The target is the iron-sulfur cluster assembly protein CyaY from Burkholderiales.

Target sequence: MNDLPQTDYLSLADAMLSRVEAAADAVDIDSKREGSVLTLELDNDEKIIINLQAPLQELWLASKSGAHHFRYGAGQWLDTRSGLRFEDLVQQAVRQQGGPLLAPL

Starting nanobody, numbered sequentially along its chain: EVQLVESGGGVVQPGGSLRLSCAASGFTLSEHPMYWYRQAAGIERELIASIFKSGSTKYVDSVKGRFTISRDNSENTMYLQMNSLRAEDTGLYYCATDLVEGGLATEVWGQGTLVTVSS

The predicted pose of the binder on its target:
């Protein structure tokens, strides 16, 4: 069994959203947080949305290039399909939509 | 209307073959990564095969060399060719993807098609 206690999942997911907010702020990417949803607004009005999917204990990333689902394990948020790291896929999404790379997460 | 519909399931003897189809409507299948999952009785649904936008594929170890995922863009349809079937391949097979609408990801699942491998 790999499920986290729900309080641990919520804490880890909230911390990652806060880290993305700080990383975006450091490079002047506008962000808006509404509860469990964080929206990055790029200069060309393109959006990247990161949100919690609490019933699944997942973190989701949506951008013009597609969507990814992440689960936490062994200290990392990893894509449930590709196995790639959340940090790498967020940076890829920002780059593909023409934004400056985020500060290191 | 966005929809995925699986077909091609049935009863087959061990060592046999089946080809599953996943017909997509309401979106262009080749513009999204597409996935096959299976669910055996009493077990969580598991990802078994992926085909990415580039056409590259990925498989779990238990099906490598036996299953082949493919797509036909002119028919907006994905396939799973299953060869050398085993009893442990019995289960409900689903195709799935994510769409991004209004900036949010939404899962799209088919209804599933049943594969039974029995002697």
């Amino acid at each position: 069994m790999n499920d986290l206690p729900q309080t641990d999942y919520l804490s880890l997911a909230d911390a990652m959203l806060s880290r993305v907010e700080a990383a975006a702020d450091a490079v002047d990417i506008d962000s808006k947080r509404e509860g469990s949803v964080l929206t990055l607004e790029l200069d060309n009005d393109e959006k990247i949305i990161i949100n919690l999917q609490a019933p699944l204990q997942e973190l989701w990333l949506a951008s013009k290039s597609g969507a990814h689902h992440f689960r936490y394990g062994a200290g990392q948020w990893l894509d449930t399909r590709s196995g790639l790291r959340f940090e790498d896929l967020v940076q890829q999404a920002v780059r593909q939509q023409g934004g400056p790379l985020l500060a290191p997460l | 209307e966005v929809q995925l519909v699986e077909s091609g399931g049935g009863v087959v003897q061990p060592g046999g073959s089946l080809r599953l189809s996943c017909a997509a409507s309401g979106f262009t299948l080749s513009e999204h990564p597409m996935y096959w999952y299976r669910q055996a009785a009493g077990i969580e649904r598991e990802l078994i095969a992926s085909i990415f936008k580039s056409g590259s594929t990925k498989y779990v170890d238990s099906v490598k060399g036996r299953f082949t995922i493919s797509r036909d863009n002119s028919e907006n349809t994905m396939y799973l060719q299953m060869n050398s079937l085993r009893a442990e391949d019995t289960g409900l097979y689903y195709c799935a993807t994510d769409l991004v609408e209004g900036g949010l990801a939404t899962e799209v699942w088919g209804q599933g098609t049943l594969v039974t491998v029995s002697s």

All structures and binding effects here are computed predictions, not measurements.

## H32Y

Q: The nanobody's H32, in CDR1, has no steady contact with the target. What does the larger ring of H32Y do?

A: The mutation is predicted to be harmful, so the starting design remains the incumbent, the best design so far. Y32 finds no steady partner either, and the contacts do not explain the loss.

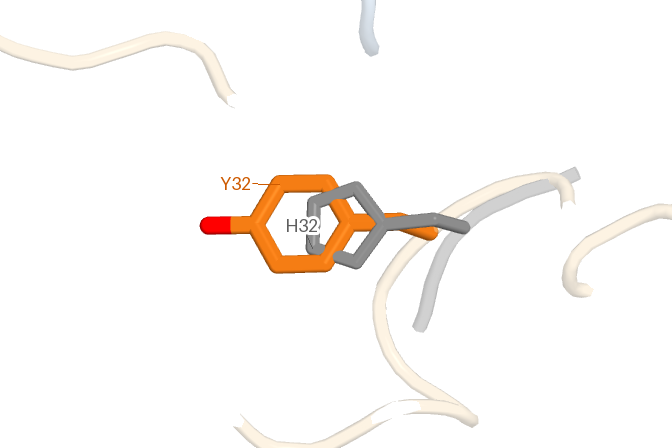
H32Y, with the old side chain gray and the new one orange; target residues, blue in these close-ups, are too distant to appear here. The close-ups each come from a single predicted structure, whose polar contacts are dashed; a bond that most other predictions lack is treated as absent in the text.

## D98F

Q: In CDR3, D98 lies against the target's A67 and H69, hydrogen-bonds to H69 and forms a salt bridge with R81. How does the hydrophobic D98F fare?

A: It is predicted to be very harmful. The variant has no reliable placement on the target. Phenylalanine can make neither polar interaction, which probably removes an anchor of the interface.

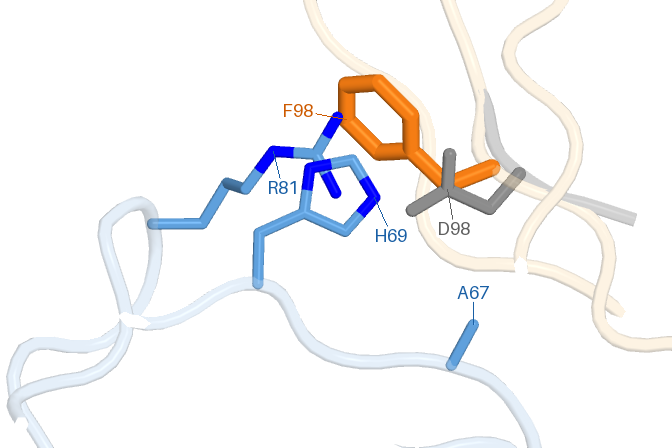
D98F overlaid on the incumbent's pose, with target residues A67, H69 and R81.

## E107F

Q: E107, also in CDR3, rests against the rings of the target's W60 and H69. What happens when E107F puts another ring beside them?

A: The predicted effect is severely harmful, and no dependable binding arrangement emerges. The ring may be too bulky, or the acid may matter because the target's positive R81 is nearby.

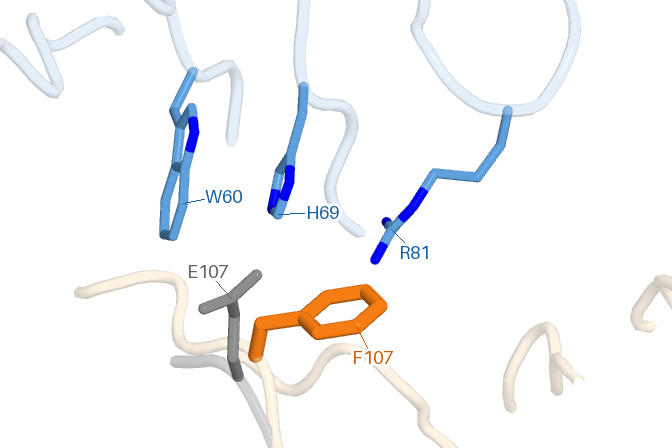
E107F overlaid on the incumbent's pose, with target residues W60, H69 and R81.

## D98N

Q: The nanobody's D98 touches the target's A67 and bonds to H69 and R81. What follows from D98N, which keeps the shape and removes the charge?

A: This too is predicted to be very harmful, leaving the nanobody's position uncertain. Asparagine can still hydrogen-bond but cannot form a salt bridge. Together with D98F, this suggests that the negative charge facing the target's R81 is what counts.

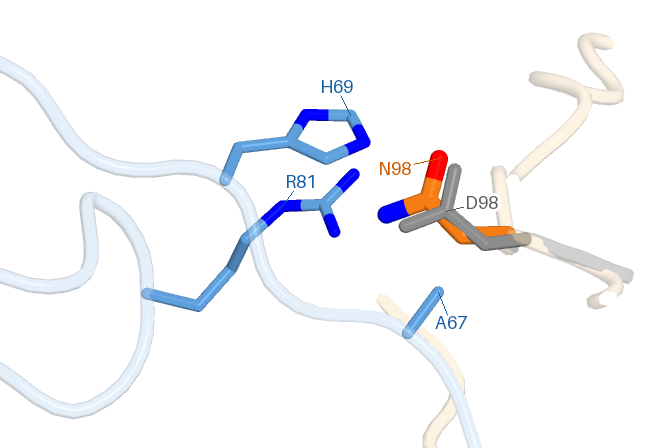
D98N overlaid on the incumbent's pose, with target residues A67, H69 and R81.

## A105F

Q: The methyl group of A105, in CDR3, sits on the target's W60. How does A105F, with much more hydrophobic surface, compare?

A: The prediction is that it is highly harmful, with no convincing fit to the target. Alanine probably occupies a tight space against the target's tryptophan, where a phenyl ring would push the proteins apart.

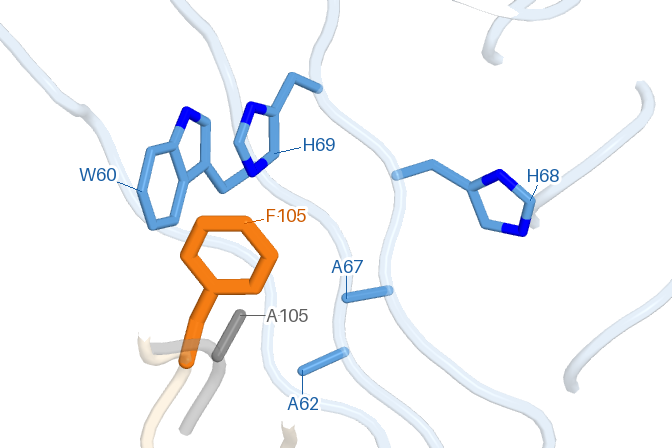
A105F overlaid on the incumbent's pose, with target residues W60, A62, A67, H68 and H69.

## P33D

Q: P33, in CDR1, has no consistent partner on the target. What comes of P33D, which trades its rigid ring for a short acid?

A: P33D is predicted to be helpful, and this variant becomes the incumbent. D33 just grazes the target's H68, too little contact to explain the gain with certainty. A weak polar attraction or a freer loop backbone could contribute.

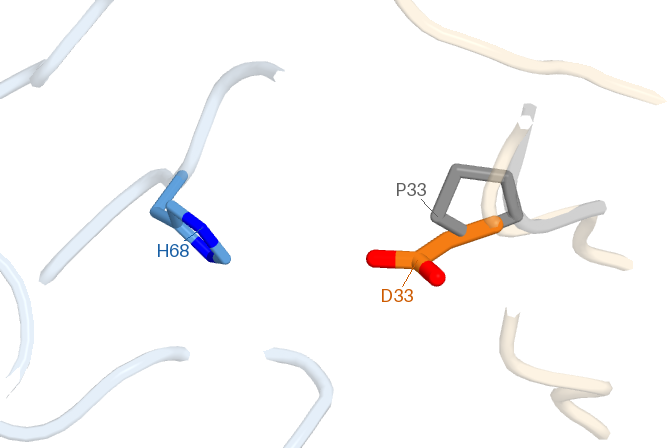
P33D with target residue H68.

## V100T

Q: V100, in CDR3, nestles against the target's A62 and G66. Does it matter if V100T swaps one methyl group for a hydroxyl?

A: The swap is predicted to be harmless but no improvement, so it is not kept. T100 lies against the target's A62 and A67 and hydrogen-bonds to the backbone of S63, while the nanobody's L104 gains contact with the target's N51. The new bond may only repay the cost of taking a hydroxyl out of water.

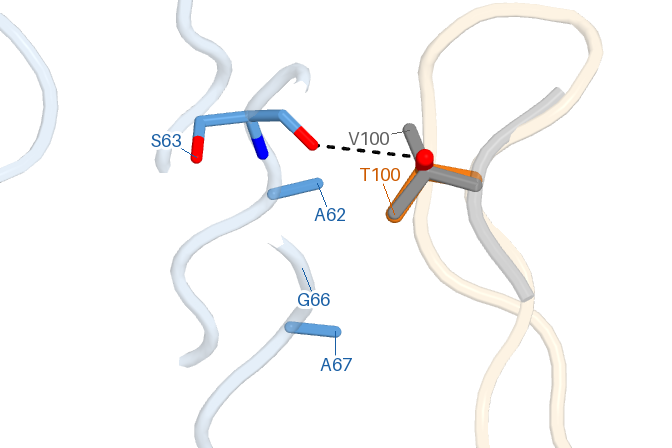
V100T with target residues A62, S63, G66 and A67.

## G103L

Q: G103, in CDR3, only brushes the target's I49 and A62. What does adding a hydrophobic side chain through G103L do?

A: It comes out as harmful in the prediction. L103 settles against the target's K47 and I49, but the nanobody's L104 loses its own contact with I49. The two leucines may compete for one surface, or the loop may need glycine's flexibility.

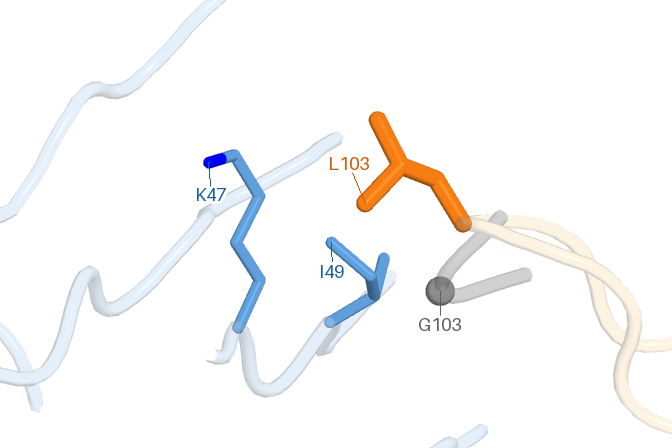
G103L with target residues K47 and I49.

## K53D

Q: In CDR2, K53 hydrogen-bonds to the backbone of the target's S65. How does the charge reversal K53D fare?

A: Reversing the charge is predicted to be strongly harmful. D53 hardly reaches the target's S65, and the bond is gone. Lysine probably donates to a backbone carbonyl oxygen, which a short carboxylate cannot do and may even repel.

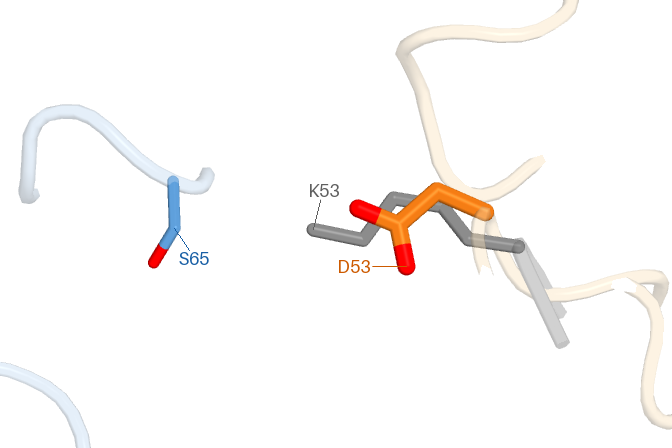
K53D with target residue S65.

## S50R

Q: S50, in CDR2, makes only glancing contact with the target's R81. What is the effect of S50R, which brings a long, positive side chain?

A: A very harmful effect is predicted, and the variant has no well-defined position on the target. The new arginine probably crowds and repels the target's R81, which the nanobody's Y35, Y37, L47 and D98 already surround.

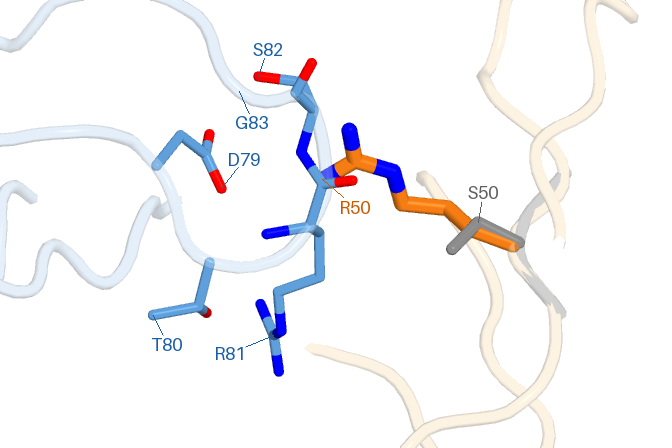
S50R overlaid on the incumbent's pose, with target residues D79, T80, R81, S82 and G83.

## S50D

Q: What if the same serine, at the edge of the target's R81, takes a negative charge through S50D?

A: This is also predicted to be harmful, though less so. D50 makes no steady target contact, and the target's S82 loses both its contact with the nanobody's F52 and its backbone hydrogen bond with the nanobody's K58. The acid seems to disturb how CDR2 sits without gaining a salt bridge in return.

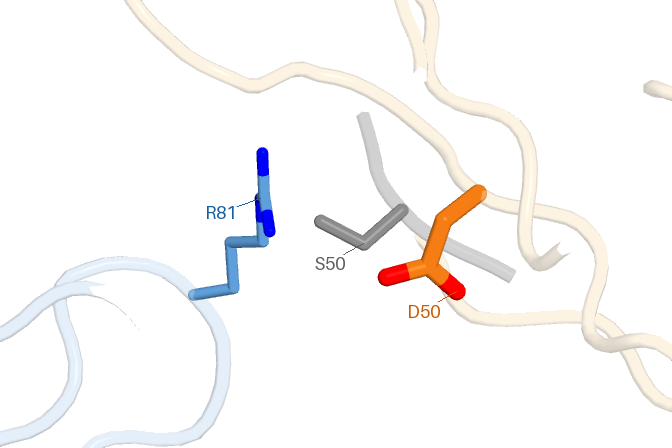
S50D with target residue R81.

## L104F

Q: L104, in CDR3, leans on the target's I49. How does the aromatic replacement L104F compare?

A: The mutation is predicted to be helpful, and the incumbent is now P33D/L104F. F104 keeps the contact with the target's I49 and also reaches V37. Its broad, flat ring probably covers this hydrophobic patch on the target's strands more fully than leucine does.

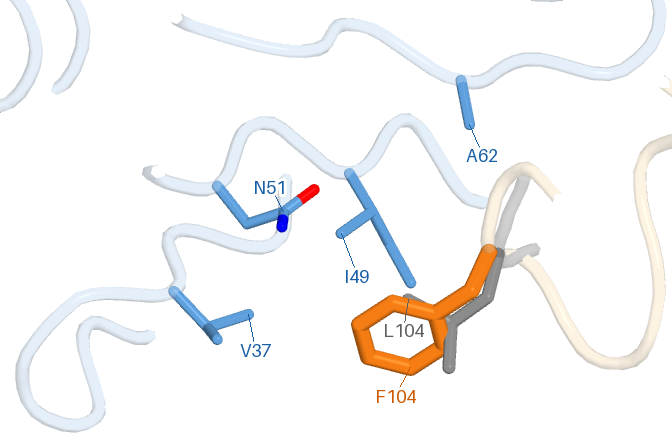
L104F with target residues V37, I49, N51 and A62.

## F104I

Q: The nanobody's F104 now spans the target's V37 and I49. What happens with F104I, which is still hydrophobic but branches next to the backbone?

A: Isoleucine is predicted to be harmful, so F104 stays. I104 has no lasting target contact, although the nanobody's V100 picks up the target's A67. Across leucine, phenylalanine and isoleucine, reach and shape appear to matter beyond hydrophobicity alone.

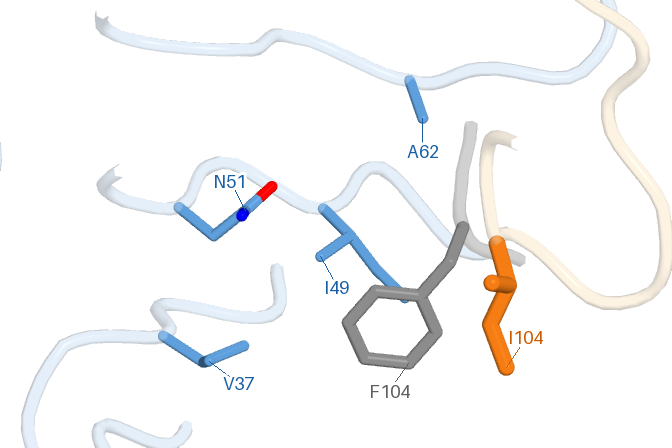
F104I with target residues V37, I49, N51 and A62.

## S50K

Q: In the present incumbent, S50 has no steady contact with the target. How does S50K, with a slimmer positive side chain than arginine, fare?

A: Lysine is predicted to be severely harmful, and no reliable complex emerges. As with arginine, a long cation probably intrudes on the target's R81. Since aspartate also loses ground, this position seems to suit a small, neutral residue.

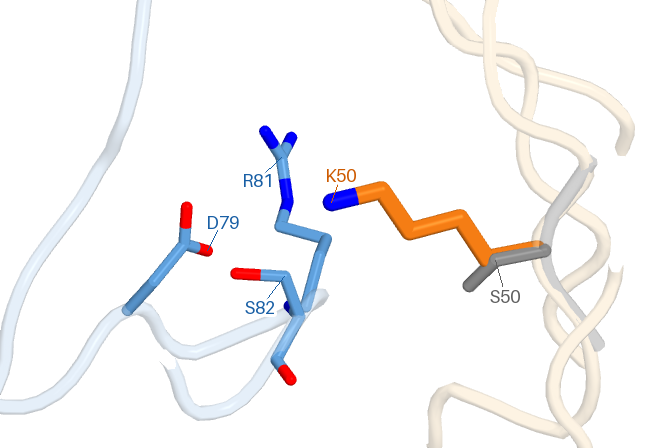
S50K overlaid on the incumbent's pose, with target residues D79, R81 and S82.

## T57I

Q: T57, in CDR2, does not consistently touch the target. What does the more hydrophobic T57I do?

A: Its predicted effect is neutral, and the incumbent stands. I57 also stays clear of the target, so the added hydrophobic surface presumably has nothing to cover.

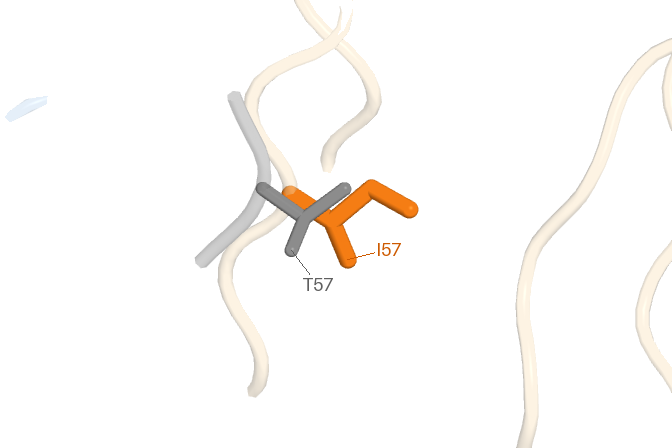
T57I, with no target residue near enough to be drawn.

## S30G

Q: S30, in CDR1, likewise lacks a steady target partner. What comes of removing its side chain with S30G?

A: The removal is predicted to be harmless, with no gain to carry forward. G30 makes no steady contact either, which suggests that this part of the loop contributes little to the interface.

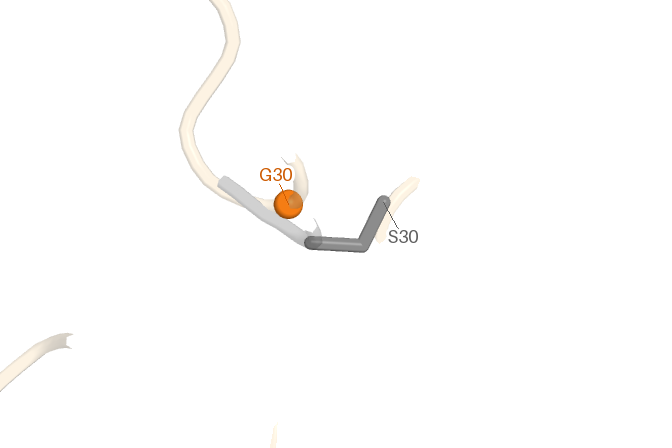
S30G, with no target residue near enough to be drawn.

## G102D

Q: G102, in CDR3, skims the target's I49. How does the design respond when G102D places an acid there?

A: The prediction shows essentially no change, and the incumbent keeps its glycine. D102 touches the target's I49 just as lightly, so its carboxylate probably points toward solvent.

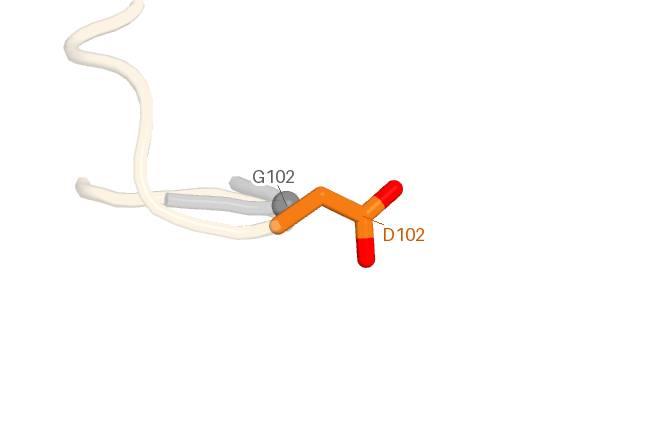
G102D, with no target residue near enough to be drawn.

## K53T

Q: The nanobody's K53 still hydrogen-bonds to the backbone of the target's S65. What does the short, polar, uncharged K53T do?

A: It is predicted to be harmful and is not kept. T53 has no steady target contact, probably because its hydroxyl cannot reach as far as lysine's amine. The larger penalty for K53D fits the idea that a negative charge adds to the cost of losing this bond.

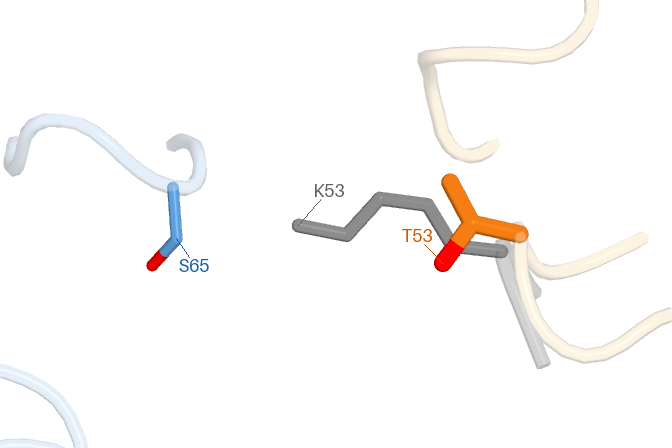
K53T with target residue S65.

## The resulting design

The best design overall is P33D/L104F, which is predicted to bind far better than the starting nanobody and has a confidently modelled interface.

Final sequence: EVQLVESGGGVVQPGGSLRLSCAASGFTLSEHDMYWYRQAAGIERELIASIFKSGSTKYVDSVKGRFTISRDNSENTMYLQMNSLRAEDTGLYYCATDLVEGGFATEVWGQGTLVTVSS

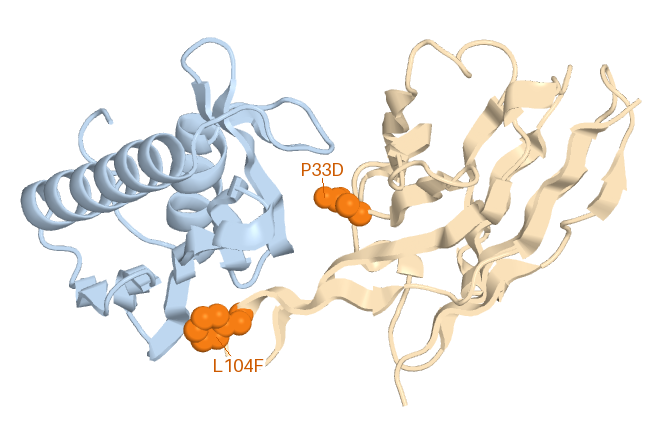
The whole final complex, with the target pale blue, the nanobody pale orange and the side chains of P33D/L104F as orange spheres.

## What this target wants

The predictions favor a binder built around the target's R81. The nanobody's D98 supplies the negative charge for it and also hydrogen-bonds to the target's H69. The nanobody's Y35 and L47 flank that arginine and Y37 hydrogen-bonds to it, while F52 and K58 hold the target's S82, although no variant tests these five.

On the target's strands, the predictions favor an aromatic ring at binder position 104 to cover the target's V37 and I49, a small residue at 105 against the target's W60, and glutamate at 107 beside the target's W60 and H69. Binder position 100 accepts either valine or threonine. Outside CDR3, they favor lysine at 53, long enough to reach the backbone of the target's S65, and aspartate over proline at 33.

In the binder, the predictions argue against neutralizing D98, shortening K53, putting a large or charged residue at 50, or placing phenylalanine at 105 or 107. Tyrosine at 32, leucine at 103 and isoleucine at 104 are also disfavored. Positions 30, 57 and 102 tolerate the mutations tried, with no predicted gain.